# Nanobody substitutions against a glutathione S-transferase domain

The target was the C-terminal domain of glutathione S-transferase from Dirofilaria immitis.

Target sequence: NNAETSYVDMFYEGIRDLHSKYTRMIYEAYETQKDPFIKNILPQELAKLEKLLATRDNGKNFILGDKISFADYVLFEELDVQQILDPHCLEKFPLLKAFHQRLGDKPKIKEYCAKRNASKM

Starting nanobody (numbered sequentially, not by an antibody scheme): EVQLVESGGGLVQPGGSLRLSCAASGFDIDDYFMSWVRQAPGKGLEWVATIFAALGLTDYVDSVKGRFTISRDNAKKSLYLQMNSLRAEDTAVYYCAKAESPFSPIDSRGQGTLVTVSS

Co-folded model of the target and the binder:
Amino acid sequence: NNAETSYVDMFYEGIRDLHSKYTRMIYEAYETQKDPFIKNILPQELAKLEKLLATRDNGKNFILGDKISFADYVLFEELDVQQILDPHCLEKFPLLKAFHQRLGDKPKIKEYCAKRNASKM
Amino acid sequence: EVQLVESGGGLVQPGGSLRLSCAASGFDIDDYFMSWVRQAPGKGLEWVATIFAALGLTDYVDSVKGRFTISRDNAKKSLYLQMNSLRAEDTAVYYCAKAESPFSPIDSRGQGTLVTVSS
Repeated sequence: NNAETSYVDMFYEGIRDLHSKYTRMIYEAYETQKDPFIKNILPQELAKLEKLLATRDNGKNFILGDKISFADYVLFEELDVQQILDPHCLEKFPLLKAFHQRLGDKPKIKEYCAKRNASKM
Repeated sequence: EVQLVESGGGLVQPGGSLRLSCAASGFDIDDYFMSWVRQAPGKGLEWVATIFAALGLTDYVDSVKGRFTISRDNAKKSLYLQMNSLRAEDTAVYYCAKAESPFSPIDSRGQGTLVTVSS
């Protein structure tokens, strides 16, 4: 429905904004912008995603409720990427942290992540 | 070498159906985000649908939900778009696209196949 579409679109927009800033830092300015990104940009963007996640079902379920959707994987992958950069980045964001753990514990996602990590390195 | 070749376009009346195909070579389509994007005359690229077969996930732009179905056959290395209940606004060149992540730039795309929906 329209409300669910708008909610999902807000997630996609928020994740895309974070990822774009991350990618720009990595490929264009890593040596000078890594520390400001971790200290300032990343917590600001994660706070927006934490607030958005909290607005539905207190952040305790999949983004659209009972069933996994594309949006859940997109969020999971972005949180995974940012934790590689800063392993402590989710310590102030309990809903995002629990979300990442909840998704990462699913067997299908574990299997995919293992395949993904092996093919990358 | 990565190659994508689209086919199956044509002229169809509103309400009709077409099935687009994309022959892929040089990679395992199940390991990538495979998408259909389209470009209407004089307009930019519009994302239509994506499949990530490794996790059994699909998604569609709202304007095609319930009418279009993305699928793939990994043994034939092919991606498909079944288009039903076609409308004039679906007229576009349709491209098959490969990406490593949902937000990364398209790594590769084919030359496209034209779909014209006209009464």

Every structure and binding outcome described here was predicted by computation, not measured.

## Trial 1: A54V/A99L

Binder Ala54 in CDR2 became valine, and Ala99 in CDR3 became leucine. Neither alanine had assignable contacts, because the starting design could not be reliably placed on the target. Predicted binding was stronger, and both substitutions were kept. Val54 lay against target Tyr112, while Leu99 made no consistent contact. The added hydrophobic surface at position 54 may have helped, though the two effects were not separated.

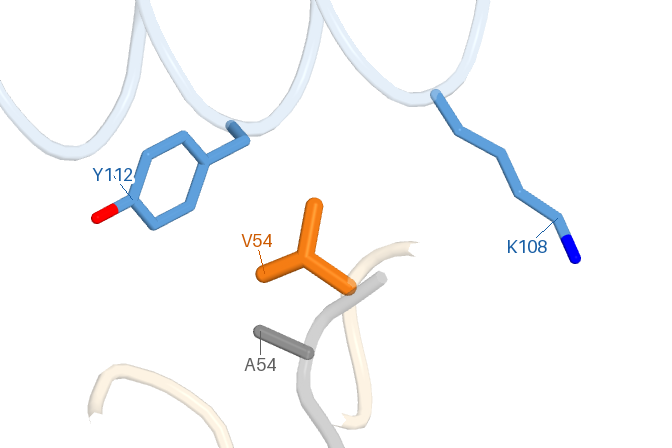
A54V beside target Lys108 and Tyr112, with the old side chain gray, the new one orange and target residues blue. Only one of the repeated predictions is pictured each time, with dashes for its possible hydrogen bonds; the text counts only contacts that most of the models share.

## Trial 2: L55W/L57F/E100Y

Three binder residues became aromatic. In CDR2, Leu55 had touched target Ile68, Tyr73 and Ile109, and Leu57 target Ser69 and Phe70; in CDR3, Glu100 had grazed target Glu77. The variant was less likely to bind, by the model, and was dropped. No reliable placement emerged, perhaps because the rings were too bulky where the leucines had fitted.

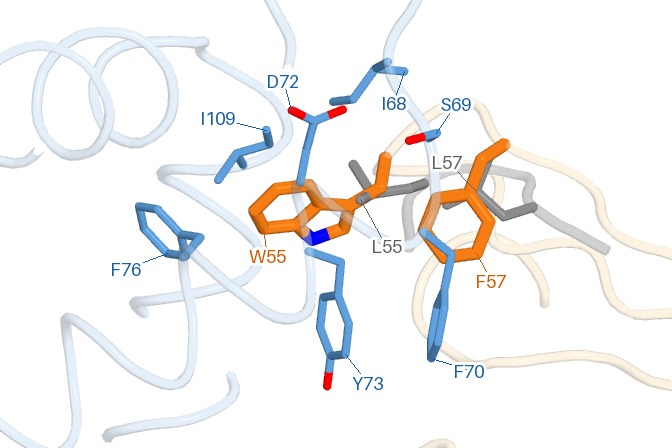
L55W and L57F near target Ile68, Ser69, Phe70, Tyr73 and Ile109.

## Trial 3: F33H/F52L/S101G

Binder Phe33 (CDR1) and Phe52 (CDR2) had both rested on target Phe70 and Tyr73, with Phe52 also reaching target Tyr112. Ser101 (CDR3) had brushed target Glu77. Predicted binding strengthened, making this the best design so far.

His33 stayed against target Tyr73 and hydrogen-bonded to Glu77. Leu52 retained target Phe70 and Tyr73, and Gly101 remained peripheral. Binder Ala53 gained target Tyr112 and Val54 gained target Tyr73 and Ile109, while binder Asp31 and Leu55 lost their packing against target Lys115 and Tyr73, respectively. Smaller side chains may have let CDR2 settle differently, with histidine adding a polar link that phenylalanine cannot make.

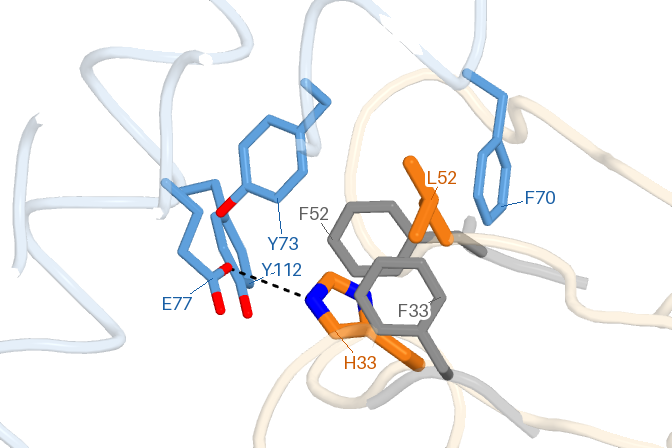
F52L and F33H with target Phe70, Tyr73, Glu77 and Tyr112.

## Trial 4: L52I/T58P/D59K

In CDR2, Leu52 had contacted target Phe70 and Tyr73, and Thr58 had skimmed that Phe70. Binder Asp59 had leaned on the same ring while hydrogen-bonding to target Tyr12. Predicted binding was much weaker, with no dependable pose. Lysine cannot accept a hydrogen bond as aspartate does, and proline restricts the backbone; either could have contributed.

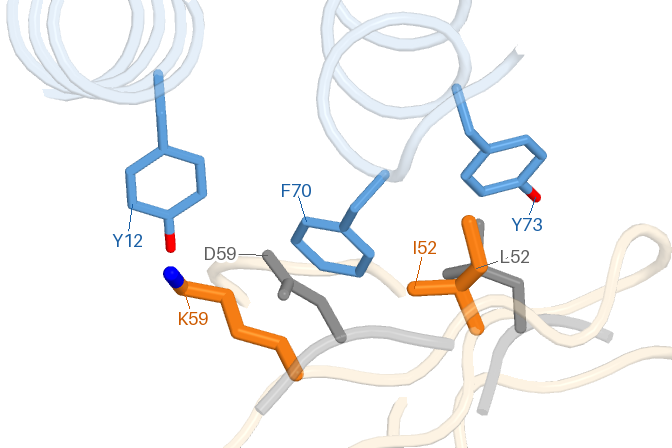
D59K and L52I with target Tyr12, Phe70 and Tyr73.

## Trial 5: T58I/D59A

Binder Thr58, at the edge of target Phe70, became isoleucine, and Asp59, the partner of target Tyr12, became alanine. By the model, this design was far less likely to bind. Its position on the target was unresolved. Losing the carboxylate's hydrogen bond was a plausible cause, although Ile58 could not be excluded.

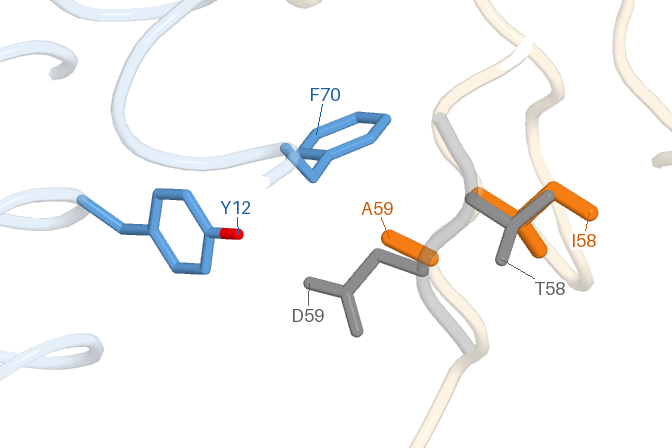
D59A and T58I beside target Tyr12 and Phe70.

## Trial 6: D31P/T50N/D59T

Asp31 in CDR1 had formed a salt bridge with target Lys115. In CDR2, Thr50 and Asp59 had touched target Phe70, and Asp59 had bonded to target Tyr12. The substitutions left predicted binding much weaker and gave no credible complex. Removing both acidic side chains probably cost polar anchors at separate parts of the site.

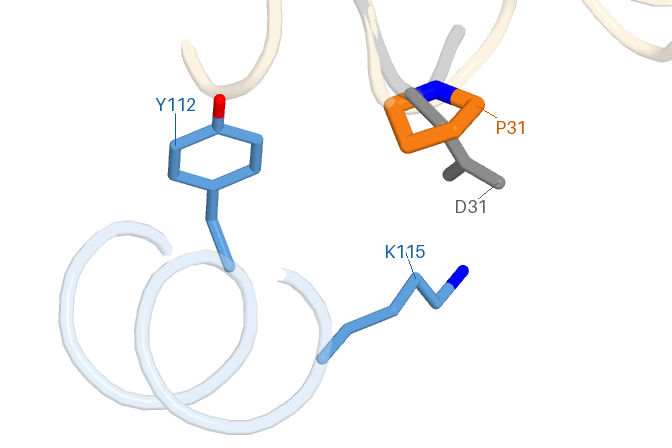
D31P near target Tyr112 and Lys115, with the variant laid onto the earlier design's pose.

## Trial 7: A53L

Leucine replaced CDR2 Ala53, which had sat against target Tyr112. Predicted binding weakened. Leu53 touched the same tyrosine and nothing new, so the contacts did not explain the loss; the space may simply have suited a methyl group better.

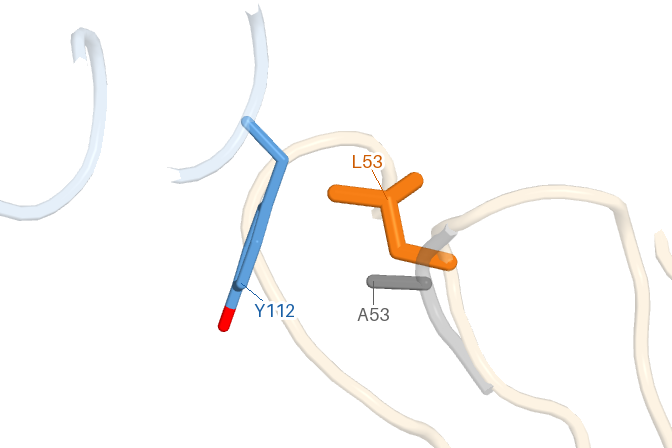
A53L beside target Tyr112.

## Trial 8: F103Y

Phe103 in CDR3, which had nestled among target Tyr12, Ile15, Arg16 and Val74, became tyrosine. The model made this variant far less likely to bind and could not place it reliably. The only addition was a hydroxyl, suggesting that this largely hydrophobic niche lacked room or a hydrogen-bond partner for it.

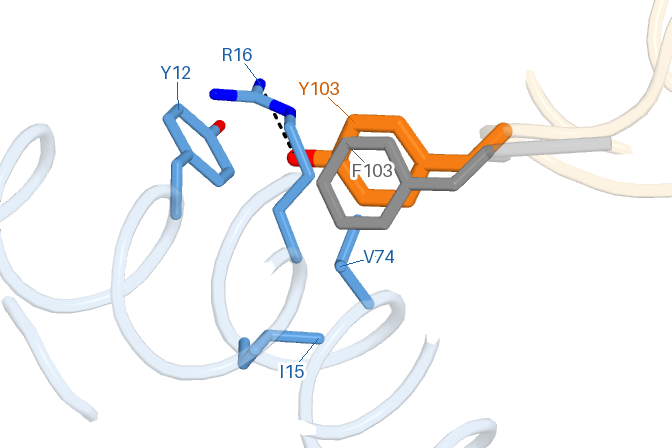
F103Y among target Tyr12, Ile15, Arg16 and Val74.

## Trial 9: T50F/L52F

Phenylalanine replaced binder Thr50, which had touched target Phe70, and binder Leu52, which had touched target Phe70 and Tyr73. Weaker predicted binding followed. Both rings kept those contacts, and Phe52 added target Tyr112. However, binder Ala53 lost that tyrosine, and Val54 traded target Tyr73 and Ile109 for Lys115, while binder Leu55 picked up target Tyr73 and Tyr112. The extra bulk seemed to undo much of the CDR2 arrangement from trial 3.

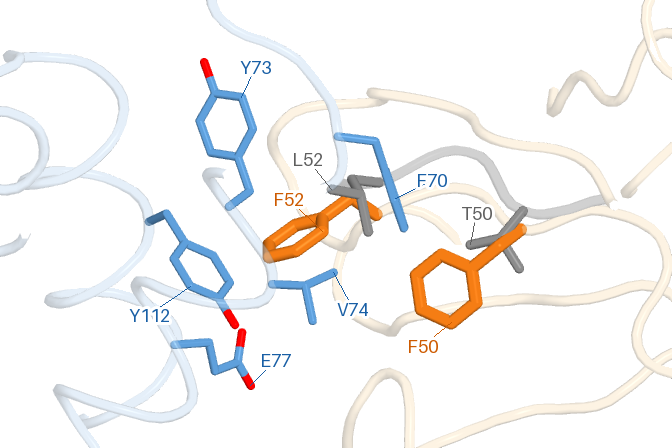
L52F and T50F with target Phe70, Tyr73 and Tyr112.

## Trial 10: V54W

Binder Val54, seated among target Tyr73, Ile109 and Tyr112, became tryptophan. Predicted binding was far weaker. Trp54 met only target Tyr112 and Lys115, binder Asp31 lost its salt bridge, and binder Leu55 exchanged target Ile68 for Tyr73. The indole was probably too large for valine's recess and disturbed its neighbours.

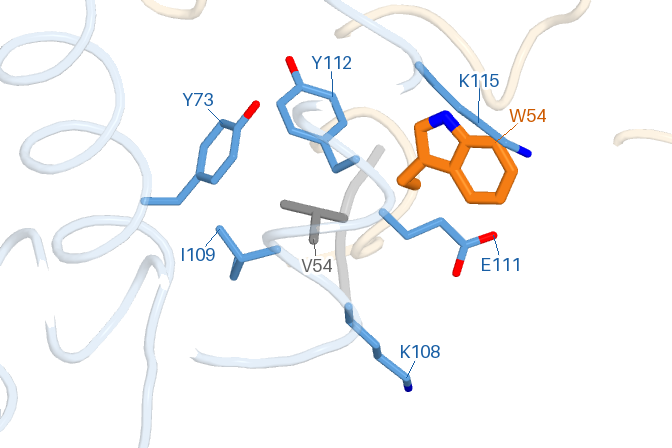
V54W near target Tyr73, Ile109, Tyr112 and Lys115.

## Trial 11: V54Q/D59E/E100H

Binder Val54 had occupied that same recess, Asp59 had engaged target Tyr12 and Phe70, and Glu100 had grazed target Glu77 and Lys120. The resulting design was less likely to bind, by the model. Glu59 preserved aspartate's contacts and His100 still brushed target Glu77, but Gln54 reached only target Tyr112 and Lys115. Binder Leu55 and Pro102 lost target Ile68 and Glu77, respectively. A polar amide may have been a poor match for the hydrophobic recess.

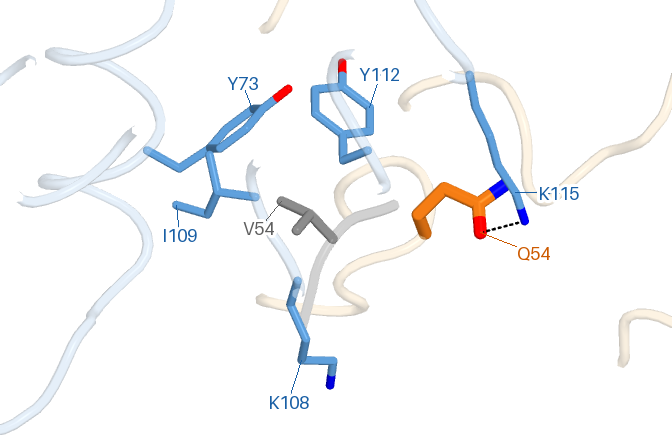
V54Q with target Tyr73, Ile109, Tyr112 and Lys115.

## Trial 12: V54M

Methionine took the place of binder Val54, which had contacted target Tyr73, Ile109 and Tyr112. This weakened predicted binding. Met54 held both tyrosines but missed Ile109, suggesting that valine's compact, branched shape mattered as well as its hydrophobicity.

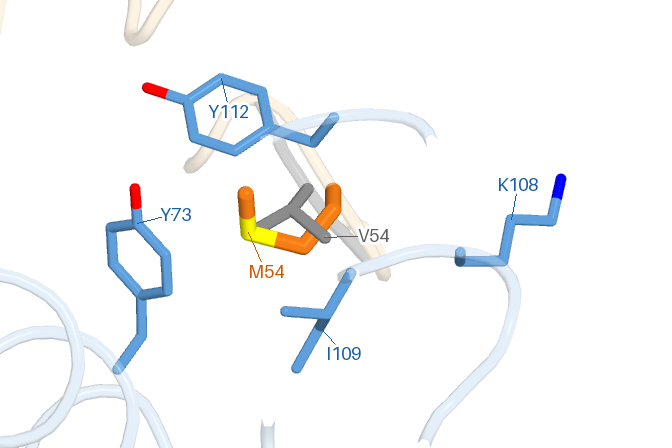
V54M beside target Tyr73, Ile109 and Tyr112.

## Trial 13: D31W/L57N

Binder Asp31 had paired with target Lys115, and binder Leu57 had covered target Ser69 and Phe70. With tryptophan and asparagine in their places, the design was much less likely to bind, by the model. No trustworthy pose remained, plausibly because a charge pair and a hydrophobic contact were removed together.

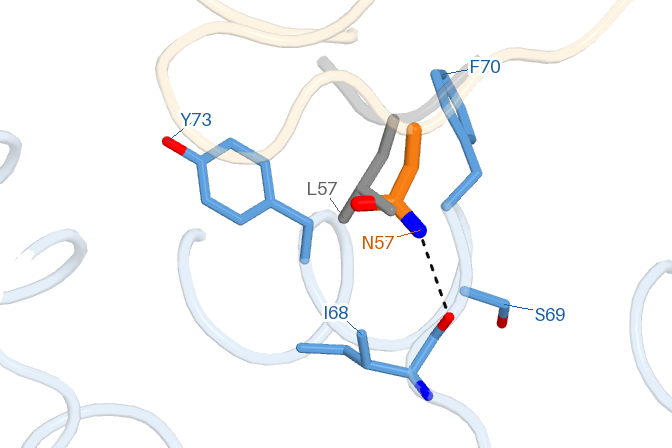
L57N near target Ile68, Ser69, Phe70 and Tyr73.

## Trial 14: D31V/A53Y

Valine replaced binder Asp31, the partner of target Lys115, and tyrosine replaced binder Ala53, next to target Tyr112. Predicted binding became much weaker, and the binder's placement was uncertain. Valine could not form the salt bridge, and tyrosine may have crowded a position where leucine had already been unfavorable.

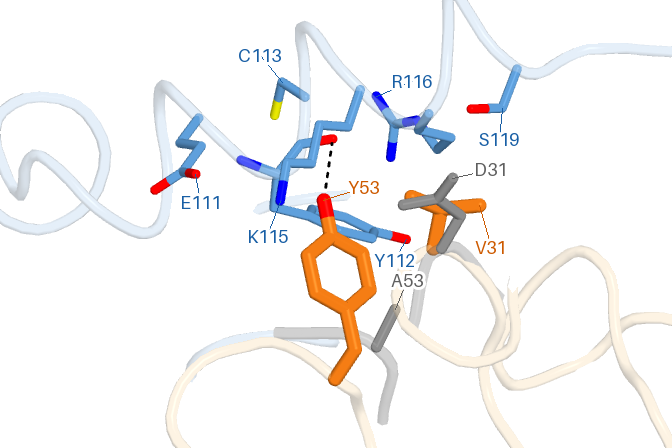
A53Y and D31V with target Glu111, Tyr112, Lys115 and Arg116.

## Trial 15: T50E/L52I/V54L

In CDR2, Thr50 and Leu52 had shared target Phe70, Leu52 and Val54 had shared target Tyr73, and Val54 had also met target Ile109 and Tyr112. The variant was far less likely to bind, by the model. It adopted a different pose: Glu50 hydrogen-bonded to target His19, Ile52 touched target Glu77, and Leu54 contacted target Phe76, Glu77, Ile109 and Tyr112, with a backbone hydrogen bond to Glu77. A charge beside target Phe70 may have disfavored the earlier arrangement.

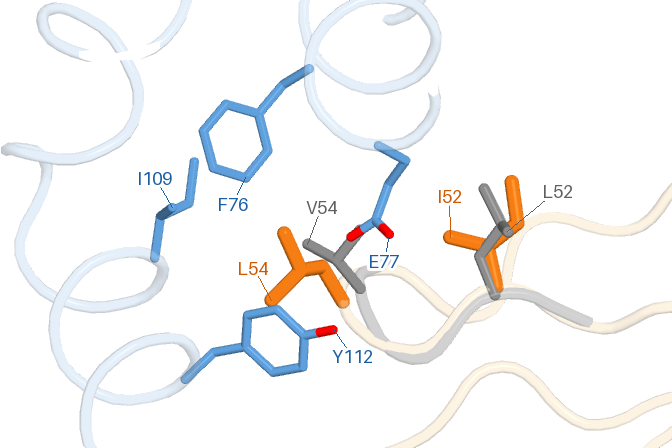
V54L and L52I with target Phe76, Glu77, Ile109 and Tyr112, the old binder laid onto the new pose.

## Trial 16: S104G

The best design so far was still that of trial 3. Its CDR3 Ser104, which had no lasting target contact, became glycine. Predicted binding was stronger, and the substitution was carried forward.

Gly104 made no consistent contact either, but binder Pro102 and Phe103 both gained target Phe70, and Phe103 left target Ile15 and Arg16. Binder His33 gained a hydrogen bond to target Tyr112. Glycine's backbone freedom probably let the loop settle closer to the target's aromatic patch.

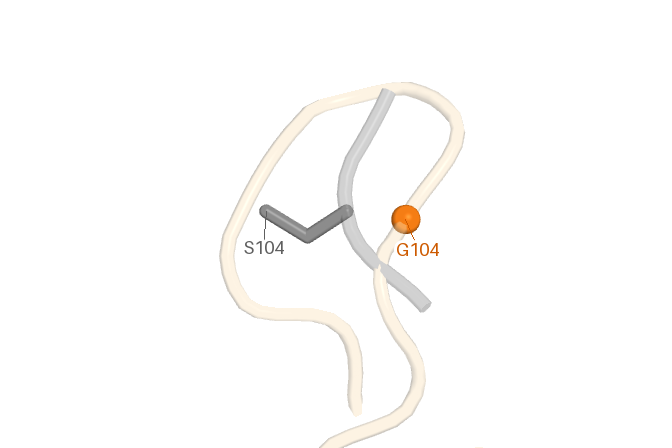
S104G, with no target residue close enough to be drawn.

## Trial 17: A53K/L57H

Binder Ala53, against target Tyr112, became lysine, and binder Leu57, over target Ser69 and Phe70, became histidine. Compared with the Gly104 design, predicted binding was much weaker. No convincing complex formed; both side chains probably brought too much polarity to nonpolar contacts, and lysine added length too.

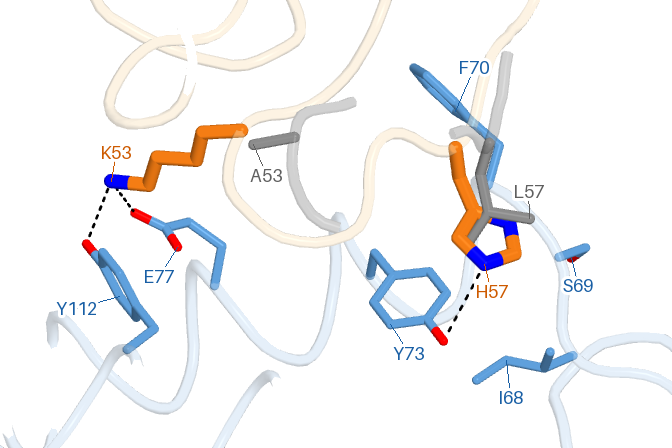
L57H and A53K near target Ser69, Phe70 and Tyr112.

## Trial 18: V54D/E100H

Binder Val54 had filled the space among target Tyr73, Ile109 and Tyr112, whereas binder Glu100 had only skimmed target Glu77. By the model, the pair of substitutions made binding far less likely. The pose was undetermined. The cost of burying aspartate's charge seemed the likelier cause, although His100 was never tested alone.

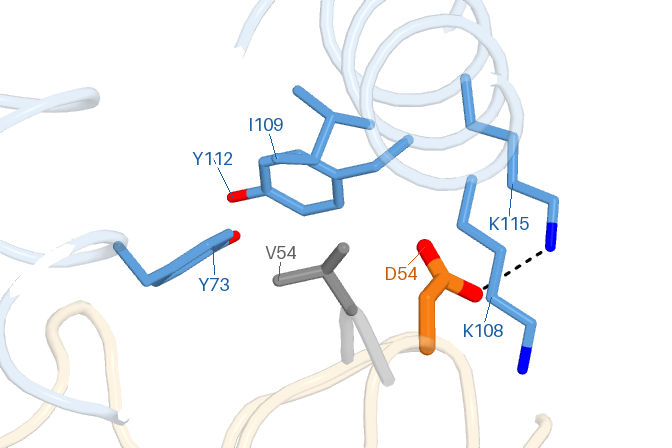
V54D among target Tyr73, Ile109 and Tyr112.

## Trial 19: L52F/V54A/G101R

Binder Leu52 had lain on target Phe70 and Tyr73, Val54 had sat in its recess, and Gly101 had brushed target Glu77. Predicted binding was far weaker, with no reliable placement. Positions 52 and 54 had reverted to their starting residues, which may have spoiled the CDR2 fit, and arginine may also have crowded CDR3.

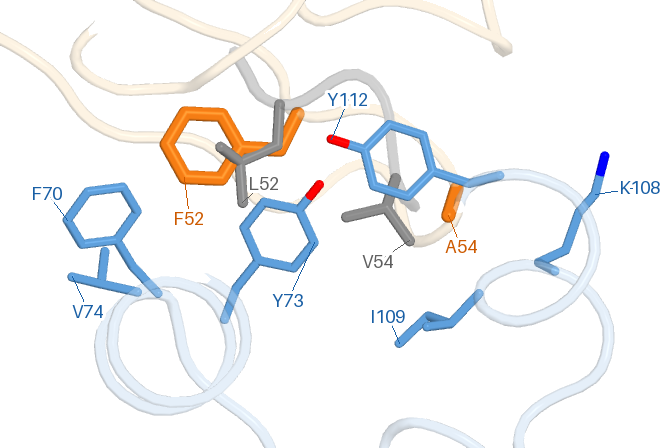
V54A and L52F with target Phe70, Tyr73, Ile109 and Tyr112.

## The final design: F33H/F52L/A54V/A99L/S101G/S104G

The best design overall came from trial 16 and included the substitutions of trials 1 and 3. It was far more likely to bind than the start, by the model, though its interface was predicted with only moderate confidence.

Final sequence: EVQLVESGGGLVQPGGSLRLSCAASGFDIDDYHMSWVRQAPGKGLEWVATILAVLGLTDYVDSVKGRFTISRDNAKKSLYLQMNSLRAEDTAVYYCAKLEGPFGPIDSRGQGTLVTVSS

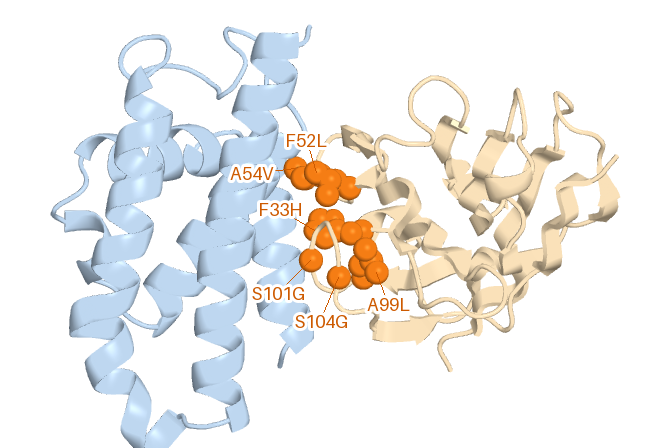
The whole final complex, with the target pale blue, the binder pale orange and side chains that differ from the start as orange spheres.

## What the predictions favor

The predictions favored a binder that covered target Phe70, Tyr73 and Tyr112 with closely fitting, mostly nonpolar side chains. CDR2 supplied Thr50, Leu52, Ala53, Val54 and Leu57, with Leu55 extending to target Ile68 and Lys108. Single substitutions supported a small residue at binder position 53 and a compact, branched hydrophobe at 54. In CDR3, Pro102 and Phe103 carried the contact, helped by a flexible glycine at 104.

Around this core, the favored design had three polar links: binder Asp31 to target Lys115, binder His33 to target Tyr112, and binder Asp59 to target Tyr12. These suggested keeping carboxylates at 31 and 59 and a hydrogen-bonding ring at 33, though none of these positions was changed alone.

The clearest things to avoid, by the model, were extra bulk at binder positions 53 and 54 and a hydroxyl on Phe103. Combined substitutions also argued, less directly, against large rings at 50, 52, 55 and 57, and against polar or charged side chains at 53, 54 and 57.